Client: How does my starting design sit on its target, the very short patch repair endonuclease from Vannielia litorea?

Target sequence: MDTRSPEQRRRIMQAVKSRNTRPEVLVRSLLHAQGYRFRLHRNDLPGKPDIVLPKYRKIILVHGCFWHAHGCAKGQPPKSRQDYWLPKLAANVRRDTAKTGQLEAMGWTVLVVWQCQTRDRAALAERLQQFVDES

Starting design: QSEAERLKKRLEDLKDEFDDTMERYWDFLEELAKKGKLSNIEKAYSDFQEKQLDILAPKMQKVEKRLQ

The predicted pose of the binder on its target:
Amino acid sequence: MDTRSPEQRRRIMQAVKSRNTRPEVLVRSLLHAQGYRFRLHRNDLPGKPDIVLPKYRKIILVHGCFWHAHGCAKGQPPKSRQDYWLPKLAANVRRDTAKTGQLEAMGWTVLVVWQCQTRDRAALAERLQQFVDES
Amino acid sequence: QSEAERLKKRLEDLKDEFDDTMERYWDFLEELAKKGKLSNIEKAYSDFQEKQLDILAPKMQKVEKRLQ
């Protein structure tokens, strides 16, 4: 059931039309356009998550596909300098797993948004709204 | 502003530059997936982006060592 006003829908569509926006900025812009209140860069939480919605007890993590080793086309390790890259990226994956586990153990619900998932911005906007609105 | 804070800022700037270069490189890989190959000009530009990533990696490593 869509409970959003015509004004909210217009703001969401305007945010969806933004071009060349970094994934984390896009996610924040969509949440703001949807009328959600959130806080940034909470230093008191494991991993200093980018986006915290305290009212909903929810966290959104925005992961670059390369840096967090997603495994998609953008998430493949470089062919060169693998002695540098492979241990670095593996450590990032271990840290990501631990941070998400810690946040969930504290009672937070966590959504990971991957860089490659931000290309379809209308679908992203719907996914964010569904995540925040679910109990 | 402490040396550690300056080095962290330097590292963040290098990571941003790396991300920008990666985004341009992936744009060309998406074109390859659509049409099966890149033109000679597209290939040269893609190779240039890959070389820029190789230049950035040791710069980041140097800053990381200084932060340890």

Consultant: All structures and binding effects here come from computation, not measurement. Your 68-residue minibinder lays two helices against the target. On the first, Phe18 rests against the target's Phe66, Trp67 and Trp85, while acidic residues pair with its Arg22, Lys74 and Arg119. The second runs past the target's Ser80, Arg81, Tyr84, Trp85 and Lys88.

Client: In your view, is K15E a gain or a loss for binding?

Consultant: A predicted gain. On the first helix, the binder's Lys15 lies against target Trp67. Glutamate keeps that contact and adds a salt bridge to target Lys88, probably turning repulsion into attraction. K15E joins the running best.

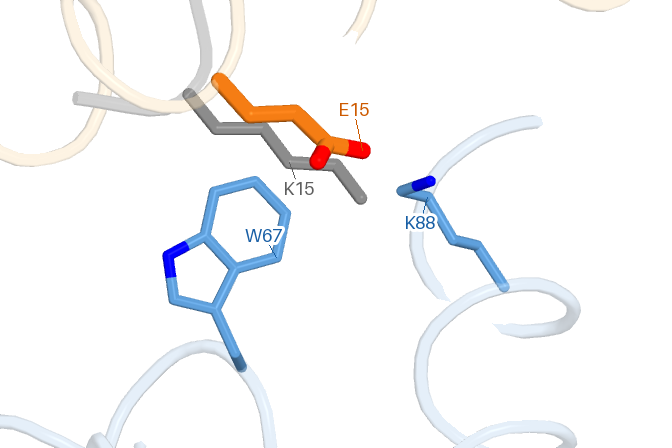
K15E with target Trp67 and Lys88; close-ups show the old side chain in gray, the new in orange and target residues in blue. The close-ups each come from a single predicted structure, whose polar contacts are dashed; some don't hold up in repeat predictions, and the text doesn't count them.

Client: Does L53R gain or lose affinity compared with the running best?

Consultant: It is predicted to lose a great deal. The binder's Leu53, on the second helix, has no lasting target contact. With arginine there, the binder cannot be placed reliably, so contacts offer no explanation. Leucine stays.

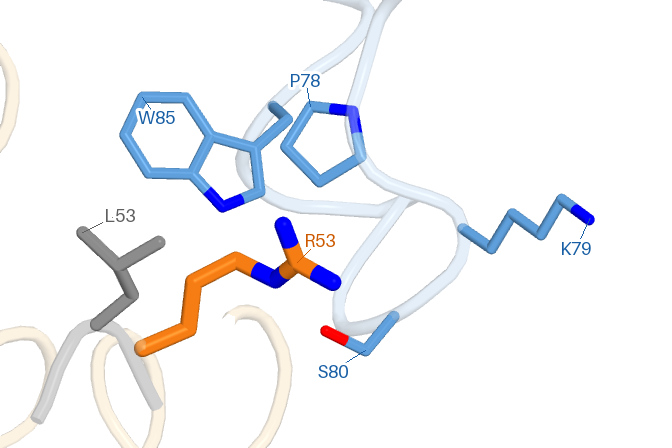
L53R laid onto the earlier design's pose, with target Pro78, Lys79, Ser80 and Trp85.

Client: Is E15A something I'd regret ordering?

Consultant: Probably; modelled binding gets much worse. Alanine has neither the reach of the binder's Glu15 toward target Trp67 nor its charge for target Lys88. That may be why the binding position becomes uncertain. Glutamate stays.

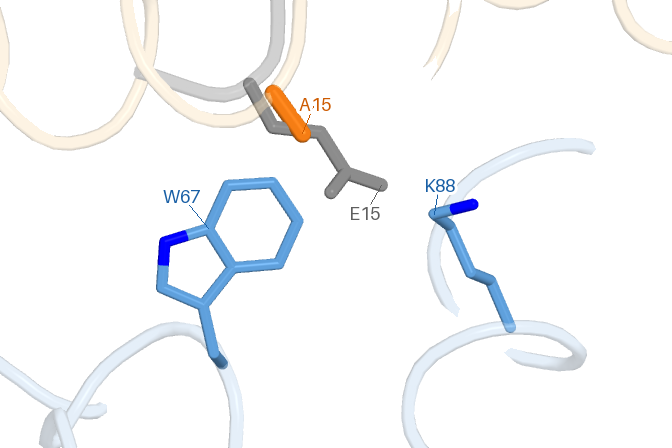
E15A with target Trp67 and Lys88.

Client: Is the E30R design a stronger binder?

Consultant: No, it is predicted to be far weaker. The binder's Glu30, on the first helix, forms a salt bridge with target Arg119. Reversing the charge would put two arginines together, a plausible reason why no dependable pose emerges. We keep Glu30.

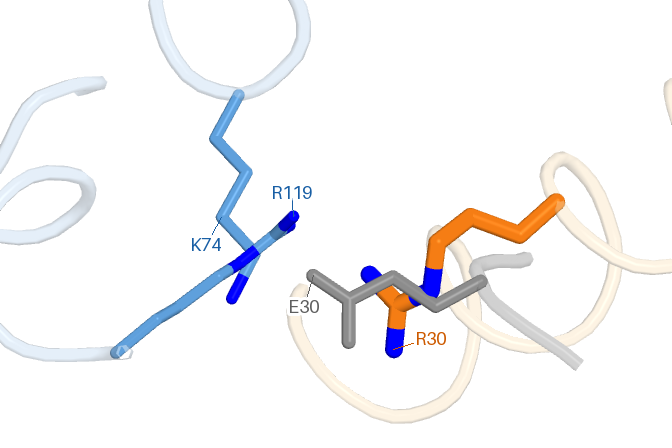
E30R with target Lys74 and Arg119.

Client: Would you call P58D a gain or a loss?

Consultant: A gain, by prediction. The binder's Pro58 touches target Arg81. Aspartate keeps that contact and adds a salt bridge, while the binder's Asp54 and Gln61 also engage Arg81. The charge match probably helps, and removing proline may steady the second helix. P58D is carried forward.

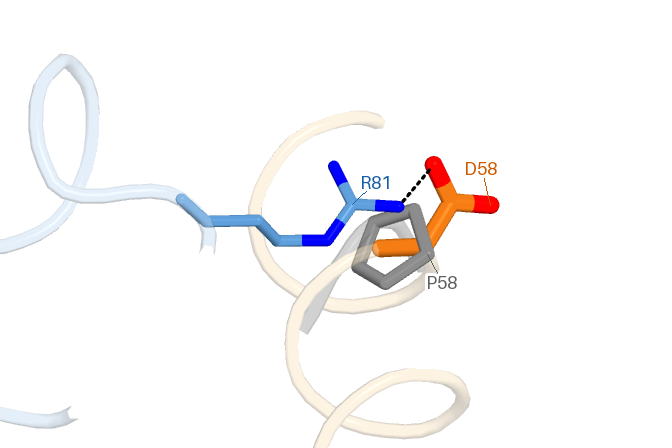
P58D with target Arg81.

Client: Explain whether Q61R gains or loses affinity.

Consultant: Computed affinity falls sharply. The binder's Gln61 hydrogen-bonds to target Arg81 and leans on target Tyr84. Arginine keeps only the tyrosine contact, and the binder's Asp58 stops nestling against Arg81. A positive group that cannot accept a hydrogen bond seems a poor neighbor for Arg81. Glutamine stays.

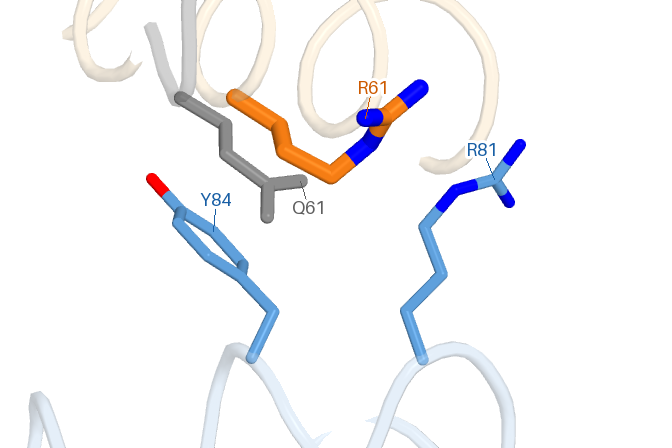
Q61R with target Arg81 and Tyr84.

Client: Would I regret ordering L53R on the current running best?

Consultant: No, here it improves predicted binding. Where leucine had no lasting contact, the binder's Arg53 lies against target Pro78 and hydrogen-bonds to target Ser80. Elsewhere, the binder's Asp27 replaces Glu23 in pairing with target Lys74, and its Glu15 loses the bridge to target Lys88.

Only P58D separates this design from the earlier L53R one, so arginine apparently depends on that background, perhaps because Asp58 offsets its charge or steadies the helix. L53R is kept.

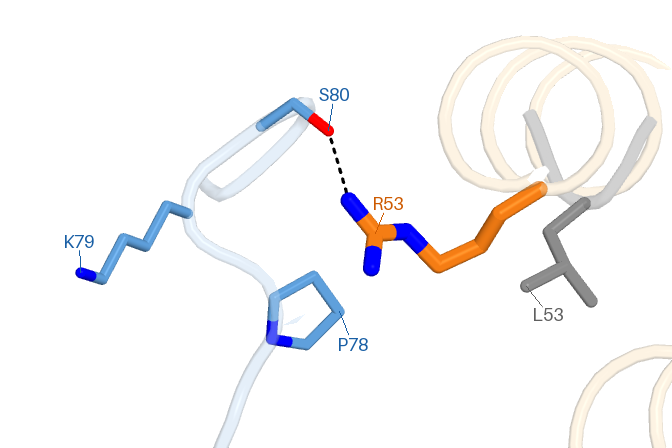
L53R with target Pro78, Lys79 and Ser80.

Client: Does A57F make a stronger binder?

Consultant: No, a much weaker one in the prediction. The binder's Ala57 sits against target Tyr84 and Trp85. Phenylalanine reaches target Phe66, Pro78, Arg81 and Trp85, but its neighbors suffer: the binder's Phe18 leaves Trp85, Arg53 leaves Pro78, and Gln61 loses its bond to Arg81. The ring likely crowds them out. Alanine stays.

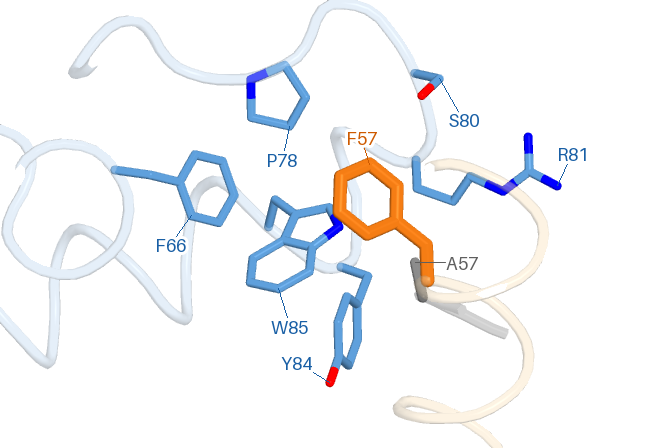
A57F with target Phe66, Pro78, Ser80, Arg81, Tyr84 and Trp85.

Client: Is F18V a gain or a loss, as you see it?

Consultant: Seemingly neither; a predicted wash. The binder's Phe18 meets target Phe66, Trp67 and Trp85, and the smaller valine holds none of them. The binder shifts, though, and its Glu23 engages target Lys74, Gln115 and Arg119, which may compensate. With no advantage, we keep phenylalanine.

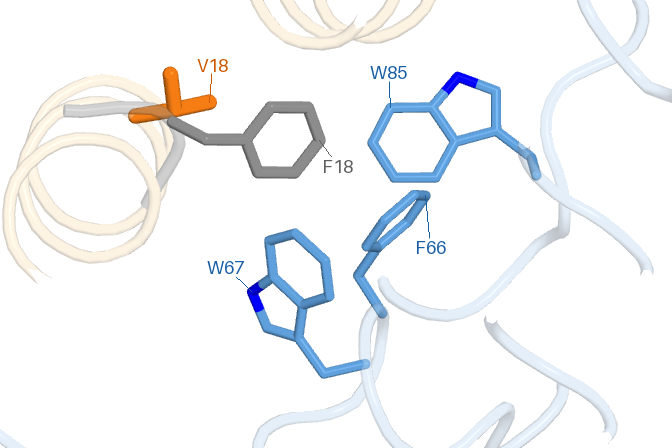
F18V with target Phe66, Trp67 and Trp85.

Client: Does A57V gain or lose affinity against the running best?

Consultant: Neither; modelled affinity is conserved. Valine keeps alanine's contacts with target Tyr84 and Trp85 and adds target Arg81. As the pose adjusts, the binder's Met22 reaches target Phe66, but its Arg53 leaves target Pro78 and salt bridges to target Arg22 and Lys74 break. There seems to be room for valine, though not for a ring. Alanine remains.

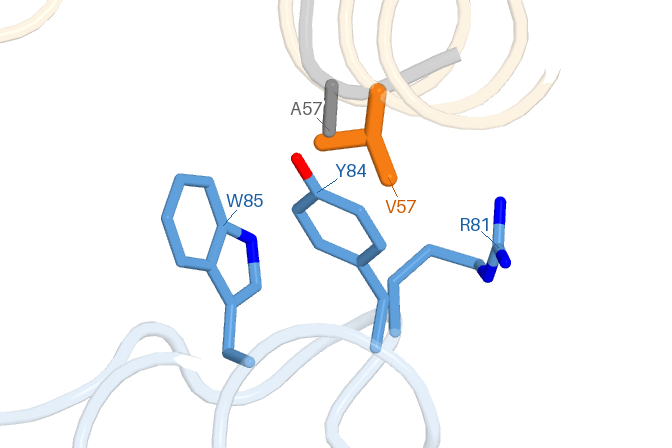
A57V with target Arg81, Tyr84 and Trp85.

Client: Would I be sorry to have ordered E15M?

Consultant: Probably; expected binding gets far worse. Methionine touches target Trp67 just as glutamate does, although the binder's Asp19 stops resting on that ring. The bridge to target Lys88 is already absent from the running best, so the contacts hardly explain so large a drop. Since lysine and glutamate both fare better than alanine or methionine did, the position may prefer a long, charged side chain. Glu15 stays.

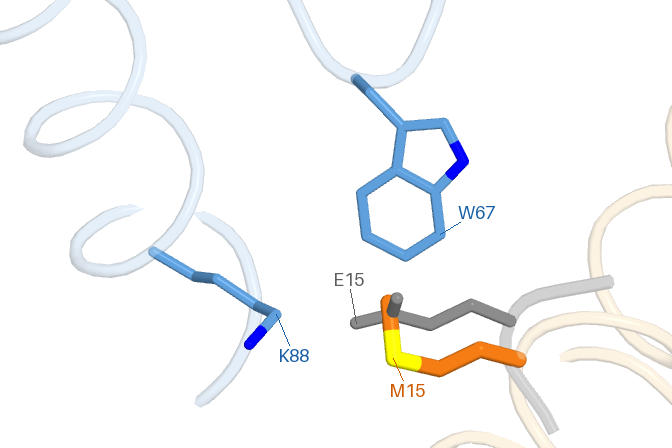
E15M with target Trp67 and Lys88.

Client: Is the K34A design a stronger binder?

Consultant: Yes, stronger as computed. Neither lysine nor alanine at this first-helix position holds a target contact, so the effect is presumably indirect. The binder moves: its Glu23 engages target Lys74 and Gln115, and its Asp16 settles against target Arg22, while its Phe18 leaves target Trp85 and its Asp27 leaves Lys74. Shedding a positive charge may suit this basic site, and alanine favors helices. K34A joins the running best.

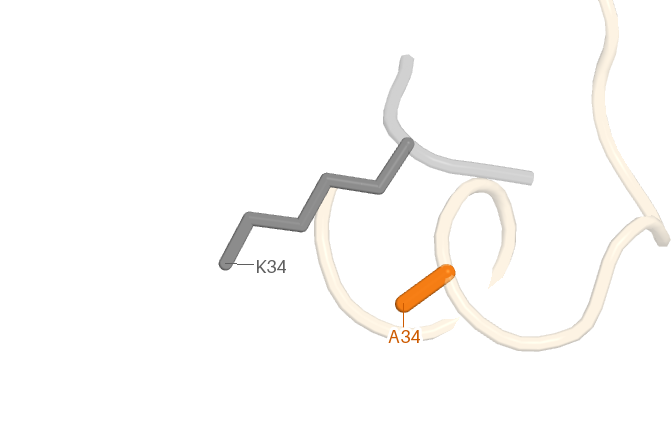
K34A with the old binder laid onto the new pose; no target residue is near enough to draw.

Client: What about E50P, gain or loss?

Consultant: A predicted loss. The binder's Glu50, on the second helix, hydrogen-bonds to the backbone of target Lys79 and Ser80, and to the serine's side chain. Proline gives up that hold on the loop, and the binder's Gln49 loses its bond to the backbone of target Lys74. Proline may also distort the helix. We keep glutamate.

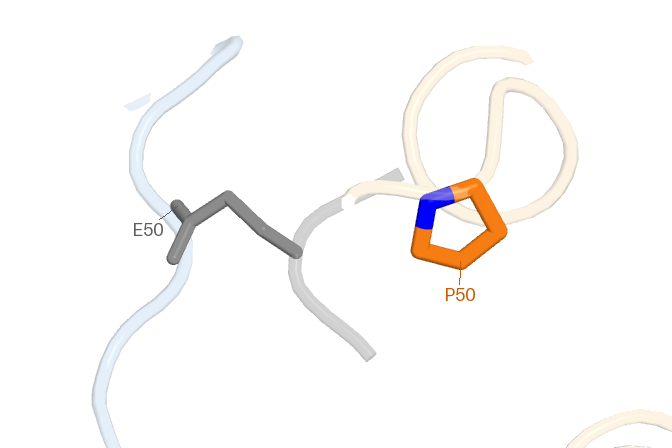
E50P with the old binder laid onto the new pose; no target residue is near enough to draw.

Client: Explain whether E64D gains or loses affinity.

Consultant: Neither; predicted affinity holds about level. The binder's Glu64 rests on target Tyr84, hydrogen-bonds to it and pairs with target Lys88. The shorter aspartate keeps just the hydrogen bond, while the binder's Met60 moves against Tyr84. That salt bridge therefore looks dispensable. Glu64 remains.

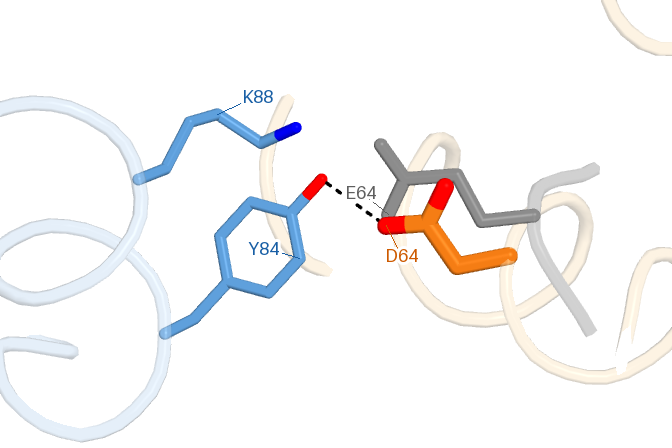
E64D with target Tyr84 and Lys88.

Client: Is D47K an order I'd regret?

Consultant: Not really; computed binding is essentially unchanged. Neither aspartate nor lysine at this second-helix position keeps in touch with the target. Added positive charge is apparently tolerable in some places outside the interface. Asp47 stays.

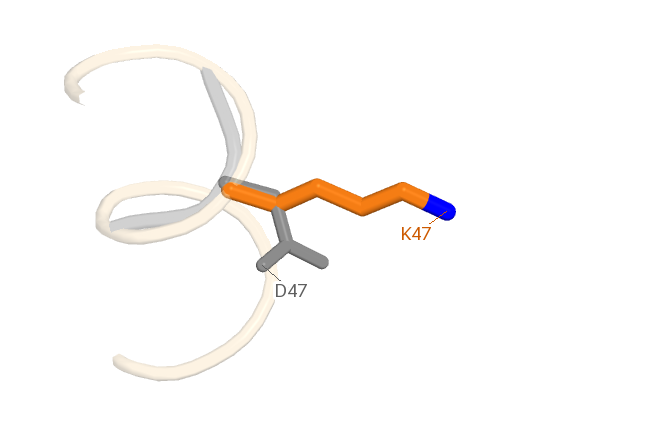
D47K, with no target residue near enough to draw.

Client: Does M60V bind more strongly?

Consultant: No, it is modelled as weaker. The binder's Met60 only grazes target Trp67, Tyr84, Trp85 and Lys88. Valine brushes Tyr84 alone, and the binder's Arg53 loses a hydrogen bond to the backbone of target Gln76. Flexible methionine may fill this space better, and valine is less comfortable in a helix. Methionine is retained.

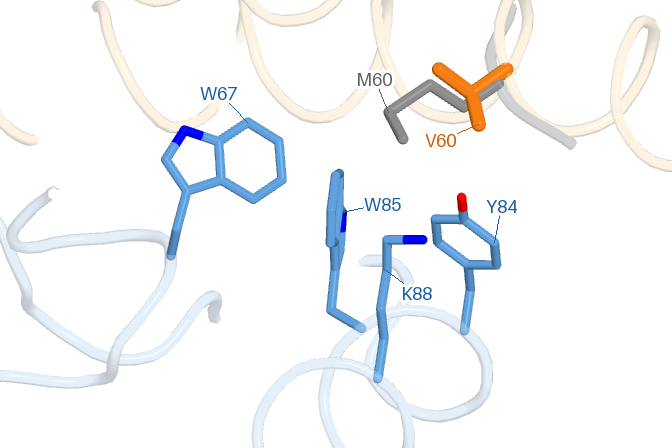
M60V with target Trp67, Tyr84, Trp85 and Lys88.

Client: In your view, is E23N a gain or a loss?

Consultant: Neither, going by the prediction. The binder's Glu23 bridges to target Lys74 and Arg119 and hydrogen-bonds to target Gln115. Neutral asparagine merely skims Gln115. The contacts don't explain why this costs so little, though the binder's Asp27 and Glu30 may suffice for Arg119. Glu23 stays.

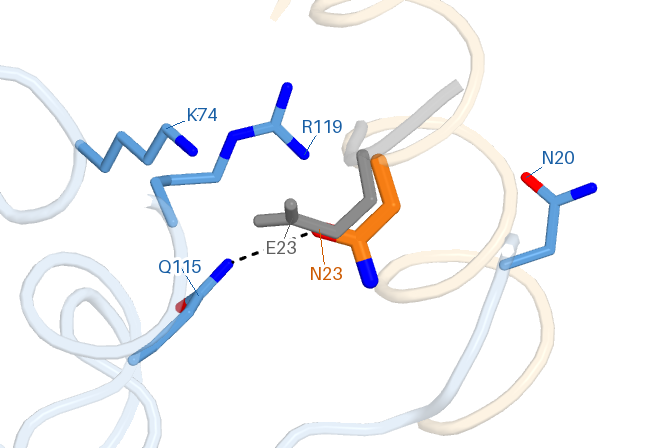
E23N with target Asn20, Lys74, Gln115 and Arg119.

Client: Which design comes out best overall?

Consultant: The one combining K15E, K34A, L53R and P58D. It is predicted to bind far better than the start, and its interface is modelled with confidence.

Final design: QSEAERLKKRLEDLEDEFDDTMERYWDFLEELAAKGKLSNIEKAYSDFQEKQRDILADKMQKVEKRLQ

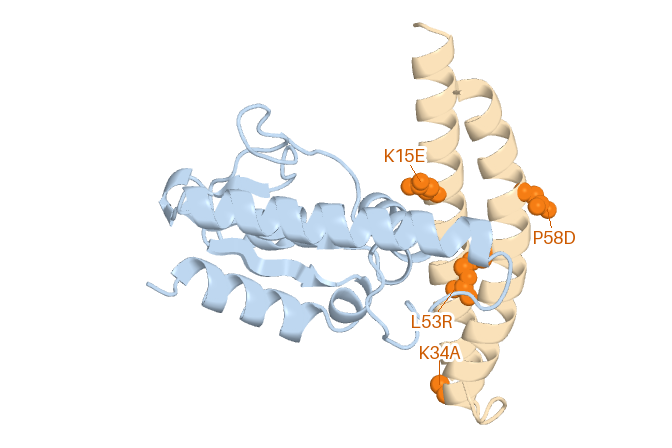
The final complex, with the target in pale blue, the binder in pale orange and side chains that differ from the start as orange spheres.

Client: So what does this target want from a binder?

Consultant: The predictions favor acidic and polar groups facing its basic residues, with well-fitted side chains over its aromatic ones. On the binder's first helix, that means Glu15 beside target Trp67 and Glu30 opposite target Arg119. Away from the interface, alanine is preferred to lysine at binder position 34.

On the second helix, they favor Glu50 holding the target's Lys79 and Ser80, and Asp58 and Gln61 meeting target Arg81. Binder position 57 wants something small against target Tyr84 and Trp85, and position 60 prefers methionine to valine. The binder's Arg53 finally lies against target Phe66, Pro78 and Trp85 and bonds to the target's Gln76 backbone, but is favored only with P58D in place. The binder's Phe18, Glu23 and Glu64 each tolerate the smaller replacement tried, despite their contacts.

The predictions argue against alanine or methionine at binder position 15, arginine at 30 or 61, proline at 50 and a bulky ring at 57.